The binder covered a stretch of a flowering-plant cysteine dioxygenase made of several strands and the loops around them, including a pocket lined with histidines and aromatic residues. The starting design, a 69-residue minibinder, met this surface with its second helix, the loop that follows and its C-terminal tail.

Target sequence: MPYIQKLYDICKASLSTEGPISEEALEKVRSVLDALKPAHVGLEHEAQLARGWKSSVNGRNGKKGRDETSHEPEPPIKYIHLHECDKFSIGIFCMSPGSLIPLHDHPRMTVLSKVLYGSLLVKAFDWIDLPESNNLSEGAARPAKHVRDCQMTAPCDTTILHPNRGGNLHCFKAVTPCALFDILSPPYSLEEEENGRNCSYFLKSPKTDLPVLEELHGMNPSEITWLEVVPPPNDLVIGKGRYKGPIIRR

Starting binder sequence: MDEEKLTFSEKIEFAKENLSPEEVKLYLKYLRGNDVDLSDDEFEIHIKIQKKYPFLFENQYVFPKFVLA

The two are predicted to dock like this:
Amino acid sequence: MPYIQKLYDICKASLSTEGPISEEALEKVRSVLDALKPAHVGLEHEAQLARGWKSSVNGRNGKKGRDETSHEPEPPIKYIHLHECDKFSIGIFCMSPGSLIPLHDHPRMTVLSKVLYGSLLVKAFDWIDLPESNNLSEGAARPAKHVRDCQMTAPCDTTILHPNRGGNLHCFKAVTPCALFDILSPPYSLEEEENGRNCSYFLKSPKTDLPVLEELHGMNPSEITWLEVVPPPNDLVIGKGRYKGPIIRR
Amino acid sequence: MDEEKLTFSEKIEFAKENLSPEEVKLYLKYLRGNDVDLSDDEFEIHIKIQKKYPFLFENQYVFPKFVLA
Repeated sequence: MPYIQKLYDICKASLSTEGPISEEALEKVRSVLDALKPAHVGLEHEAQLARGWKSSVNGRNGKKGRDETSHEPEPPIKYIHLHECDKFSIGIFCMSPGSLIPLHDHPRMTVLSKVLYGSLLVKAFDWIDLPESNNLSEGAARPAKHVRDCQMTAPCDTTILHPNRGGNLHCFKAVTPCALFDILSPPYSLEEEENGRNCSYFLKSPKTDLPVLEELHGMNPSEITWLEVVPPPNDLVIGKGRYKGPIIRR
Repeated sequence: MDEEKLTFSEKIEFAKENLSPEEVKLYLKYLRGNDVDLSDDEFEIHIKIQKKYPFLFENQYVFPKFVLA
């Protein structure tokens, strides 16, 4: 049995419940995902290229070999779809060095993520809860606390985020060619409905006149970041990748 | 606008106006990058829509609103 089939089977068994996903169920999936390797999903060639990759920090690609190729440029980020159902989805993001997945959220979702090969920078945040009496204006900046700011290099442990903890808002910047293997539970909604799970994008607020809220009193100011919702970046382009691993039987 | 490529939102609006709800759901899955593991019925529907409205399928990109890490 291919290892990706083992991972699919444990996802189906553990993530298809009607209620909240138990810690035991998440641990079962996490332990199997921790041992996933690039070869298990047809990405060993890409992983080998990433292992041999050398940073050309002076790397003006045009400085040394300007005329190597004139074909259409490849998208800096590719998404490989493996599976989806109402309860979970499985996919892989392959990122070229320097590419950015911008700051976004996973509303009412649990996500298991593993860096499959290469290295990337992660910044992650969680919203700071505010009482209803502190209604901020629509579209106003909202305070978030820092959760993670680090470089992750394969092999590394699986990360898990939740609706209100573990860094539900995050962004990634590729250091090397790298891949993120993701299990979303449940997937984003396919339609923008009032109660849907819709991906929003954020930037650090440029404003200096941010509200002084008593709920933040006593918190280290360096741990608080004020985030504003923004439209999806115009330059966020994600190409369609082809899954080259073993067929997953459902 | 001109004969330029339609945006994802424009393609989705066209699909909602011209396809059945079942066909729309399948198209939105396609925009998320799911054109693998179609059932025989889903594959038949996909081919039917693609023949009727090929411009909806000329894109090698996924809609970022439906999928991010």

All structures and changes in binding described here were computed predictions, not measurements. Each variant was compared with the parent sequence, meaning the best design up to that point.

## Variant 1: A69M

With A69M installed, the design was predicted to be an inferior binder. The binder's last residue, A69, lay against target F93 and F172, with its backbone hydrogen-bonded to H104, H106 and H170. Methionine kept these contacts and reached on to L180 and D182. A long nonpolar chain beside an aspartate may have crowded the pocket, and the parent sequence was retained.

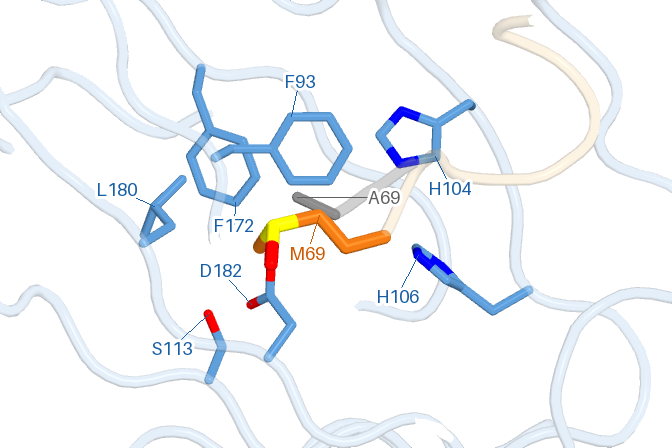
A69M near target F93, H104, F172 and D182, with the old side chain gray, the new one orange and target residues blue. Only one of the repeated predictions is pictured each time, with dashes for its possible hydrogen bonds; the text follows the consensus of the predictions, so the two can differ.

## Variant 2: F66Y + V67T

Relative to the parent sequence, F66Y + V67T was predicted to bind about the same. In the binder's tail, Y66 still rested on target L190 and added a hydrogen bond to its backbone. Threonine, shaped like valine but more polar, kept target Y79 and lost F93. Gain and loss may have cancelled, and neither substitution was kept.

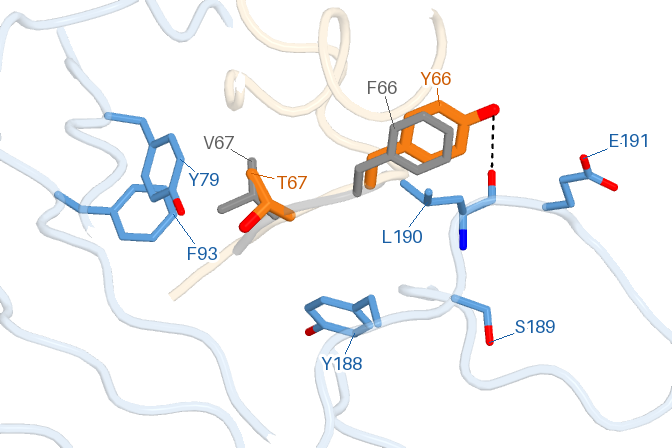
F66Y + V67T with target Y79, F93 and L190.

## Variant 3: A69G

Introduced into the binder, A69G improved the predicted affinity. Glycine gave up the packing on target F93 and F172 but preserved the backbone bonds to the histidines. Together with the methionine result, this suggested that the pocket favored the terminal backbone with little attached to it. A69G entered the parent sequence.

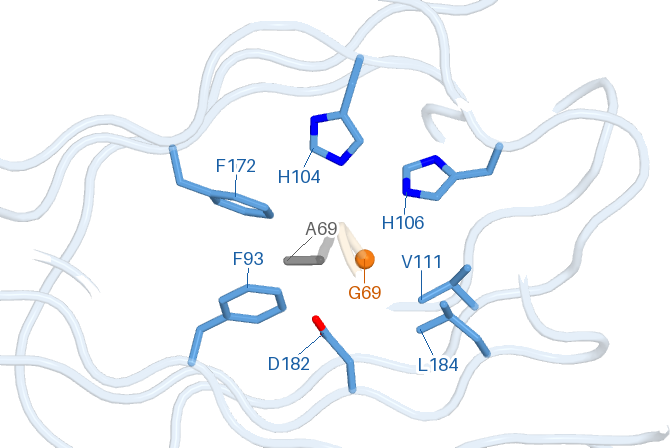
A69G beside target F93, H104, H106 and F172.

## Variant 4: Y30D + V67A

With Y30D + V67A in place, the model predicted a far inferior binder. On helix 2, Y30 had only grazed target K240. Aspartate formed a salt bridge with that lysine, but binder D35 lost its own. In the tail, A67 kept target Y79 and lost F93. Since T67 had also lost F93 without an overall penalty, that contact alone seemed an insufficient explanation. The pair was discarded.

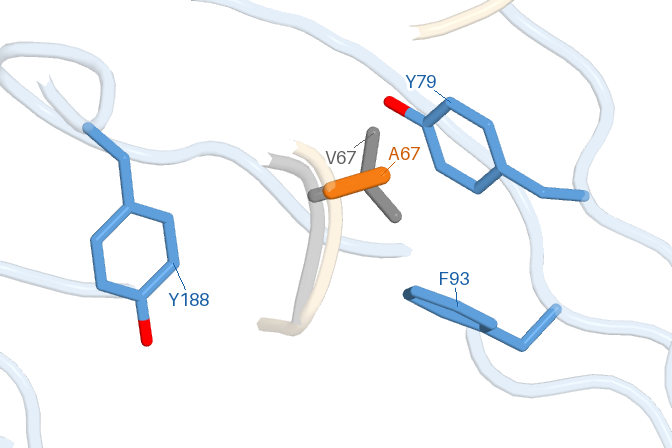
V67A with target Y79, F93 and Y188.

## Variant 5: V36Y + V67F

Compared with the parent sequence, V36Y + V67F was expected to bind much worse. Binder loop position 36 stayed at the fringe, brushing target G241 and R242 instead of H81. F67 met the same Y79 and F93 as valine, while binder P64 lost target I238 and bonded to Y201. The bulky ring may have displaced the tail, although its effect was not isolated. Neither substitution was retained.

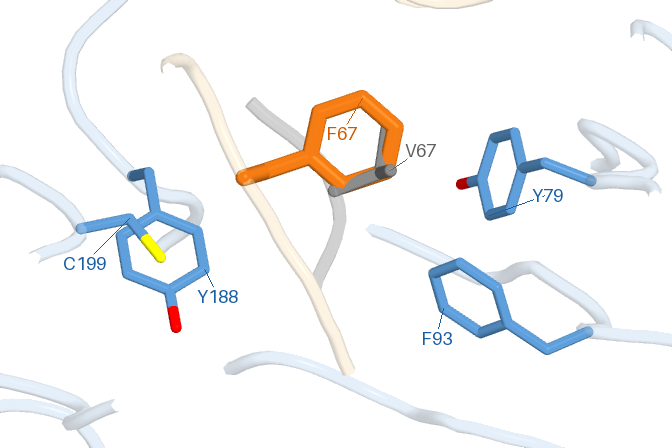
V67F among target Y79, F93, Y188 and C199.

## Variant 6: L68Y

On its own, L68Y severely compromised the predicted affinity. The tail's L68 sat among target F93, H104, C199 and Y201, with a backbone hydrogen bond to Y188. Tyrosine kept these and extended to I101, P102, L236 and I238. More contact did not mean a better fit, probably because the ring overfilled the space. Leucine stayed.

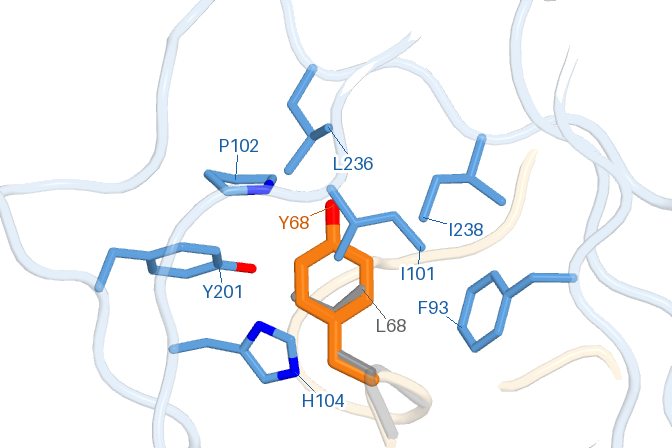
L68Y surrounded by target F93, I101, H104, Y201 and I238.

## Variant 7: L28Y + F66Y

Carrying L28Y + F66Y, the design was expected to be a far poorer binder. Binder L28, on helix 2, and F66, in the tail, had both leaned on target L190. Y28 remained there, but Y66 moved to Y188, S189 and N198. Because F66Y had been tolerated in an earlier pair, the larger residue at 28 may have pushed it aside. Both were dropped.

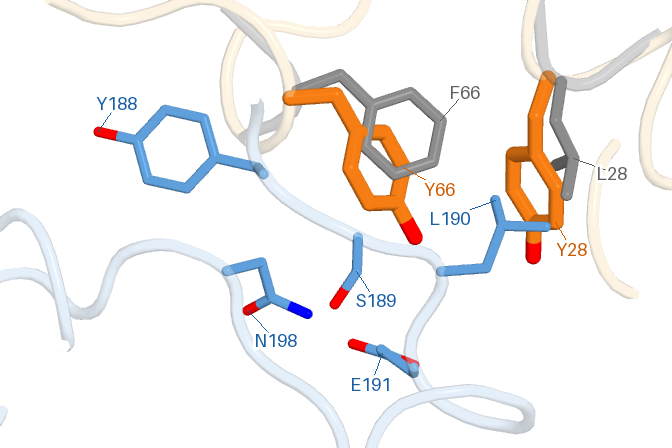
L28Y + F66Y near target Y188, S189, L190 and N198.

## Variant 8: K25Y + Q60N

Relative to the parent sequence, K25Y + Q60N was predicted to bind better. On helix 2, K25 had made no lasting contact, whereas tyrosine packed on target L190, plausibly covering more of that hydrophobic side chain. In the tail, N60 lay against target K240 in place of the backbone hydrogen bond made by Q60, and binder V62 regained packing on target I238. Both substitutions were carried forward, their separate contributions unknown.

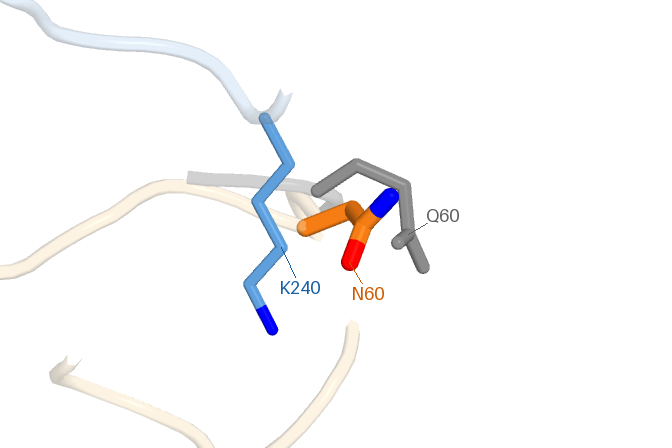
Q60N next to target K240.

## Variant 9: K29R + D37L

Introduced together, K29R + D37L lowered the computed affinity. On helix 2, arginine, like lysine, only skimmed target E84 and L190. In the following loop, leucine could not replace the salt bridge from D37 to target R250 and made no stable contact. The lost charge pair was the likelier cause, and the parent sequence stood.

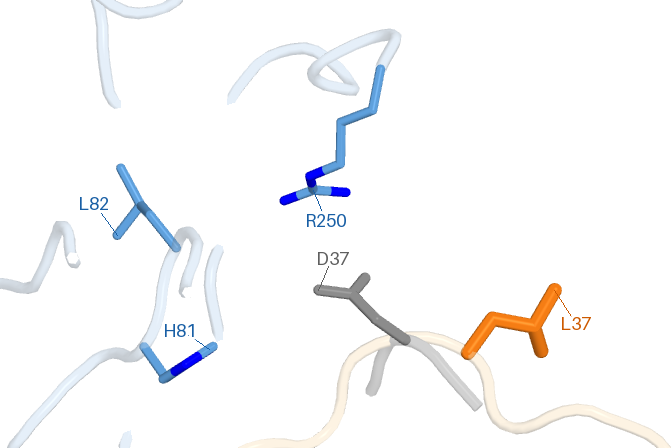
D37L near target H81, L82 and R250.

## Variant 10: G33R + N34M

With G33R + N34M installed, the prediction was for a much weaker binder. Binder N34, just past helix 2, had hydrogen-bonded to target H81 and packed on E84, and methionine did neither. R33 made only glancing contact, while binder Y30 lost the hold it by then had on target K240. Losing either the amide or glycine's flexibility could have unsettled this turn. The variant was set aside.

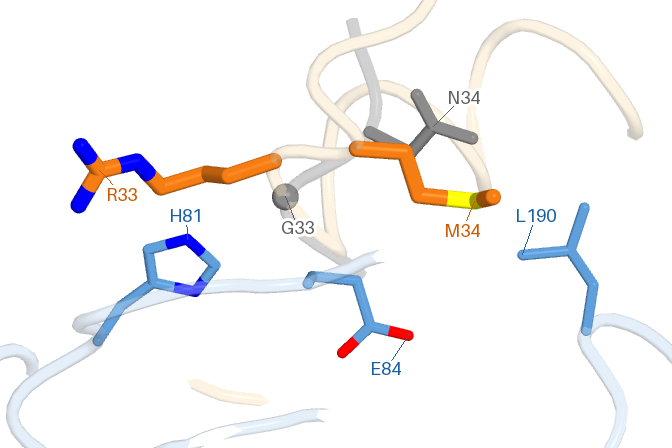
G33R + N34M with target H81, E84 and L190, the old binder overlaid on the new pose.

## Variant 11: L28R + Y30Q

Against the parent sequence, L28R + Y30Q was predicted to bind far worse. Within helix 2, R28 still packed on target L190 and added a hydrogen bond to its backbone. Q30 lost the packing and backbone bond that tyrosine had made with target K240. Replacing hydrophobic surface with flexible polar chains may have loosened the helix's seating. Neither was adopted.

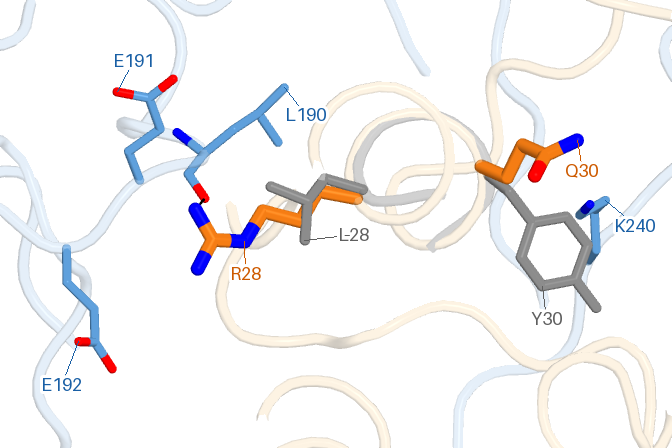
L28R + Y30Q with target L190, E191 and K240.

## Variant 12: L28M + D35G

Placed in the binder, L28M + D35G sharply reduced the predicted affinity. M28 kept target L190 and reached E191. In the loop, glycine removed the D35 salt bridge to target K240, and binder Y30 also left that lysine. New hydrogen bonds from binder N34 and D37 apparently did not compensate, and the pair was rejected.

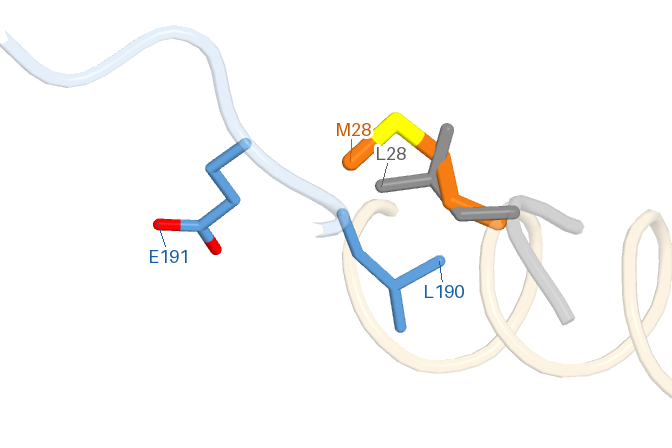
L28M beside target L190 and E191.

## Variant 13: K16R

With K16R installed, the design was modelled as an equivalent binder. On helix 1, lysine had no steady contact, and arginine only brushed target L190, E191 and E192. The position seemed too peripheral for this charge-preserving swap to matter, so lysine remained.

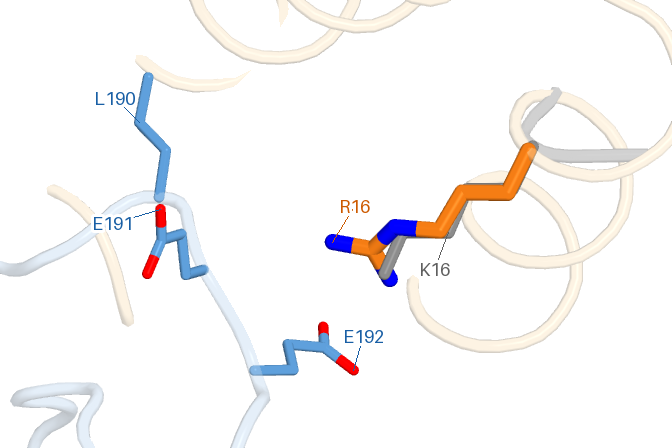
K16R near target L190, E191 and E192.

## Variant 14: D37E + L68G

Relative to the parent sequence, D37E + L68G was expected to bind better. Glutamate, a methylene longer than aspartate, kept the loop's salt bridge to target R250 and added hydrogen bonds to H81, H83 and the E84 backbone. G68 gave up leucine's packing and its backbone bond to target Y188, while binder F63 gained target E192 and binder P64 gained Y201. Longer reach, a less crowded tail or both may have helped. The pair joined the parent sequence.

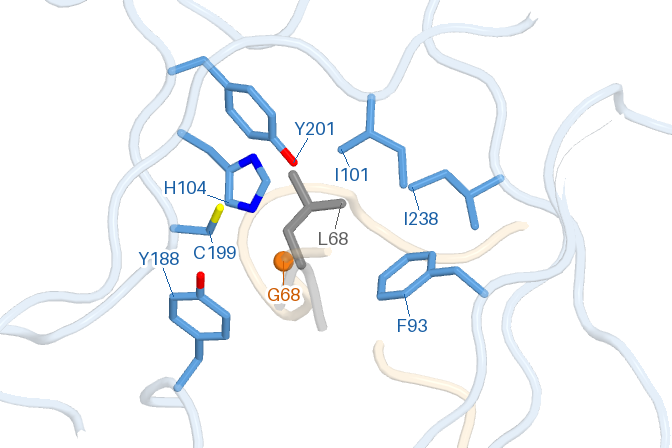
L68G among target F93, I101, H104, Y188 and Y201.

## Variant 15: E37R + V62F

Introduced into the binder, E37R + V62F greatly compromised the predicted affinity. No reliable pose emerged, so the new contacts were unknown. Binder E37 had paired with target R250, which arginine would be expected to repel. The tail's V62 had lain on target I238 and K240, bonded backbone to backbone with I238, where phenylalanine might not fit. Both were discarded.

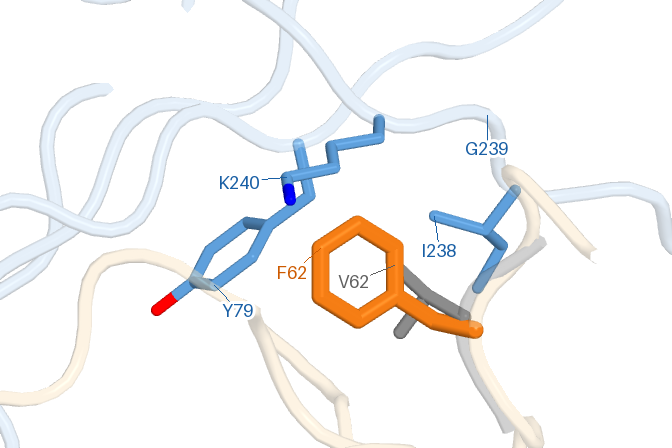
V62F with target Y79, I238, G239 and K240.

## Variant 16: K16R

With K16R installed in the updated parent sequence, the design was again predicted to be an equivalent binder. The helix 1 arginine only grazed target L190 and E192, where lysine had made no lasting contact. It still appeared too remote to contribute and was not kept.

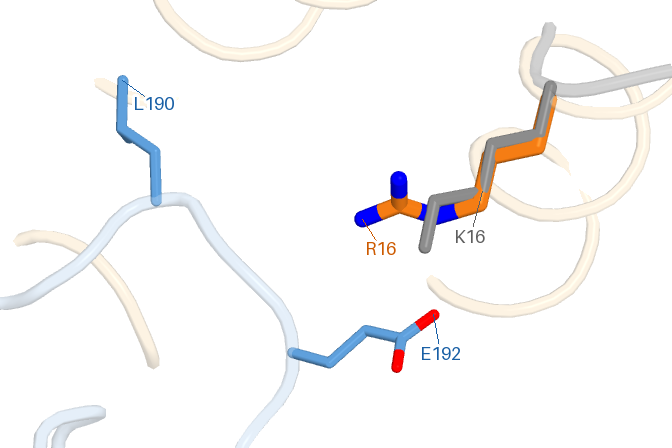
K16R beside target L190 and E192.

## What the target favored

The best design was variant 14, carrying K25Y + D37E + Q60N + L68G + A69G. It was predicted to bind far better than the starting design, with a confidently modelled interface.

Final binder sequence: MDEEKLTFSEKIEFAKENLSPEEVYLYLKYLRGNDVELSDDEFEIHIKIQKKYPFLFENNYVFPKFVGG

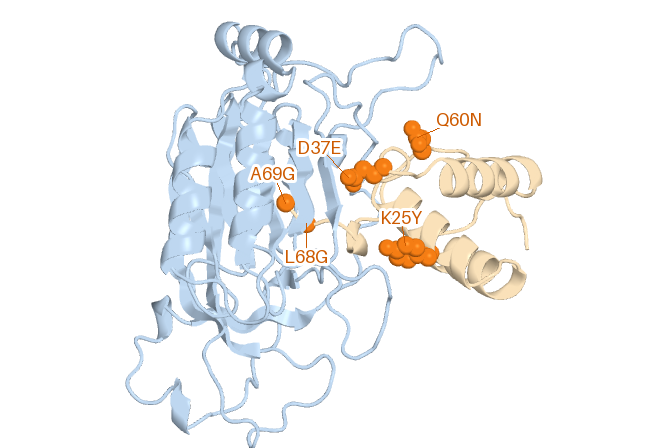
The final complex, with the target pale blue, the binder pale orange and side chains that differ from the start as orange spheres.

The predictions favored a tail that ended in small residues, with the backbone of binder G69 bonded to target H104 and H170. Further back, compact hydrophobic side chains suited binder V67, on target Y79 and F93, and V62, on I238. Binder Y25, L28 and F66 gave target L190 nonpolar cover.

Around these, the favored design matched charges and hydrogen bonds: binder E37 with target R250, H81 and H83, D35 and Y30 with K240, N34 against H81 and E84, R32 with E84, and K65 with E192. The R32 and K65 pairings were never tested by substitution.

The clearest thing to avoid was added bulk at binder positions 68 and 69, where extra contacts came with weaker predicted binding. Paired substitutions also argued, less directly, against a ring at 62 or 67, replacing L28, Y30 or N34, and removing the acid at 35 or 37.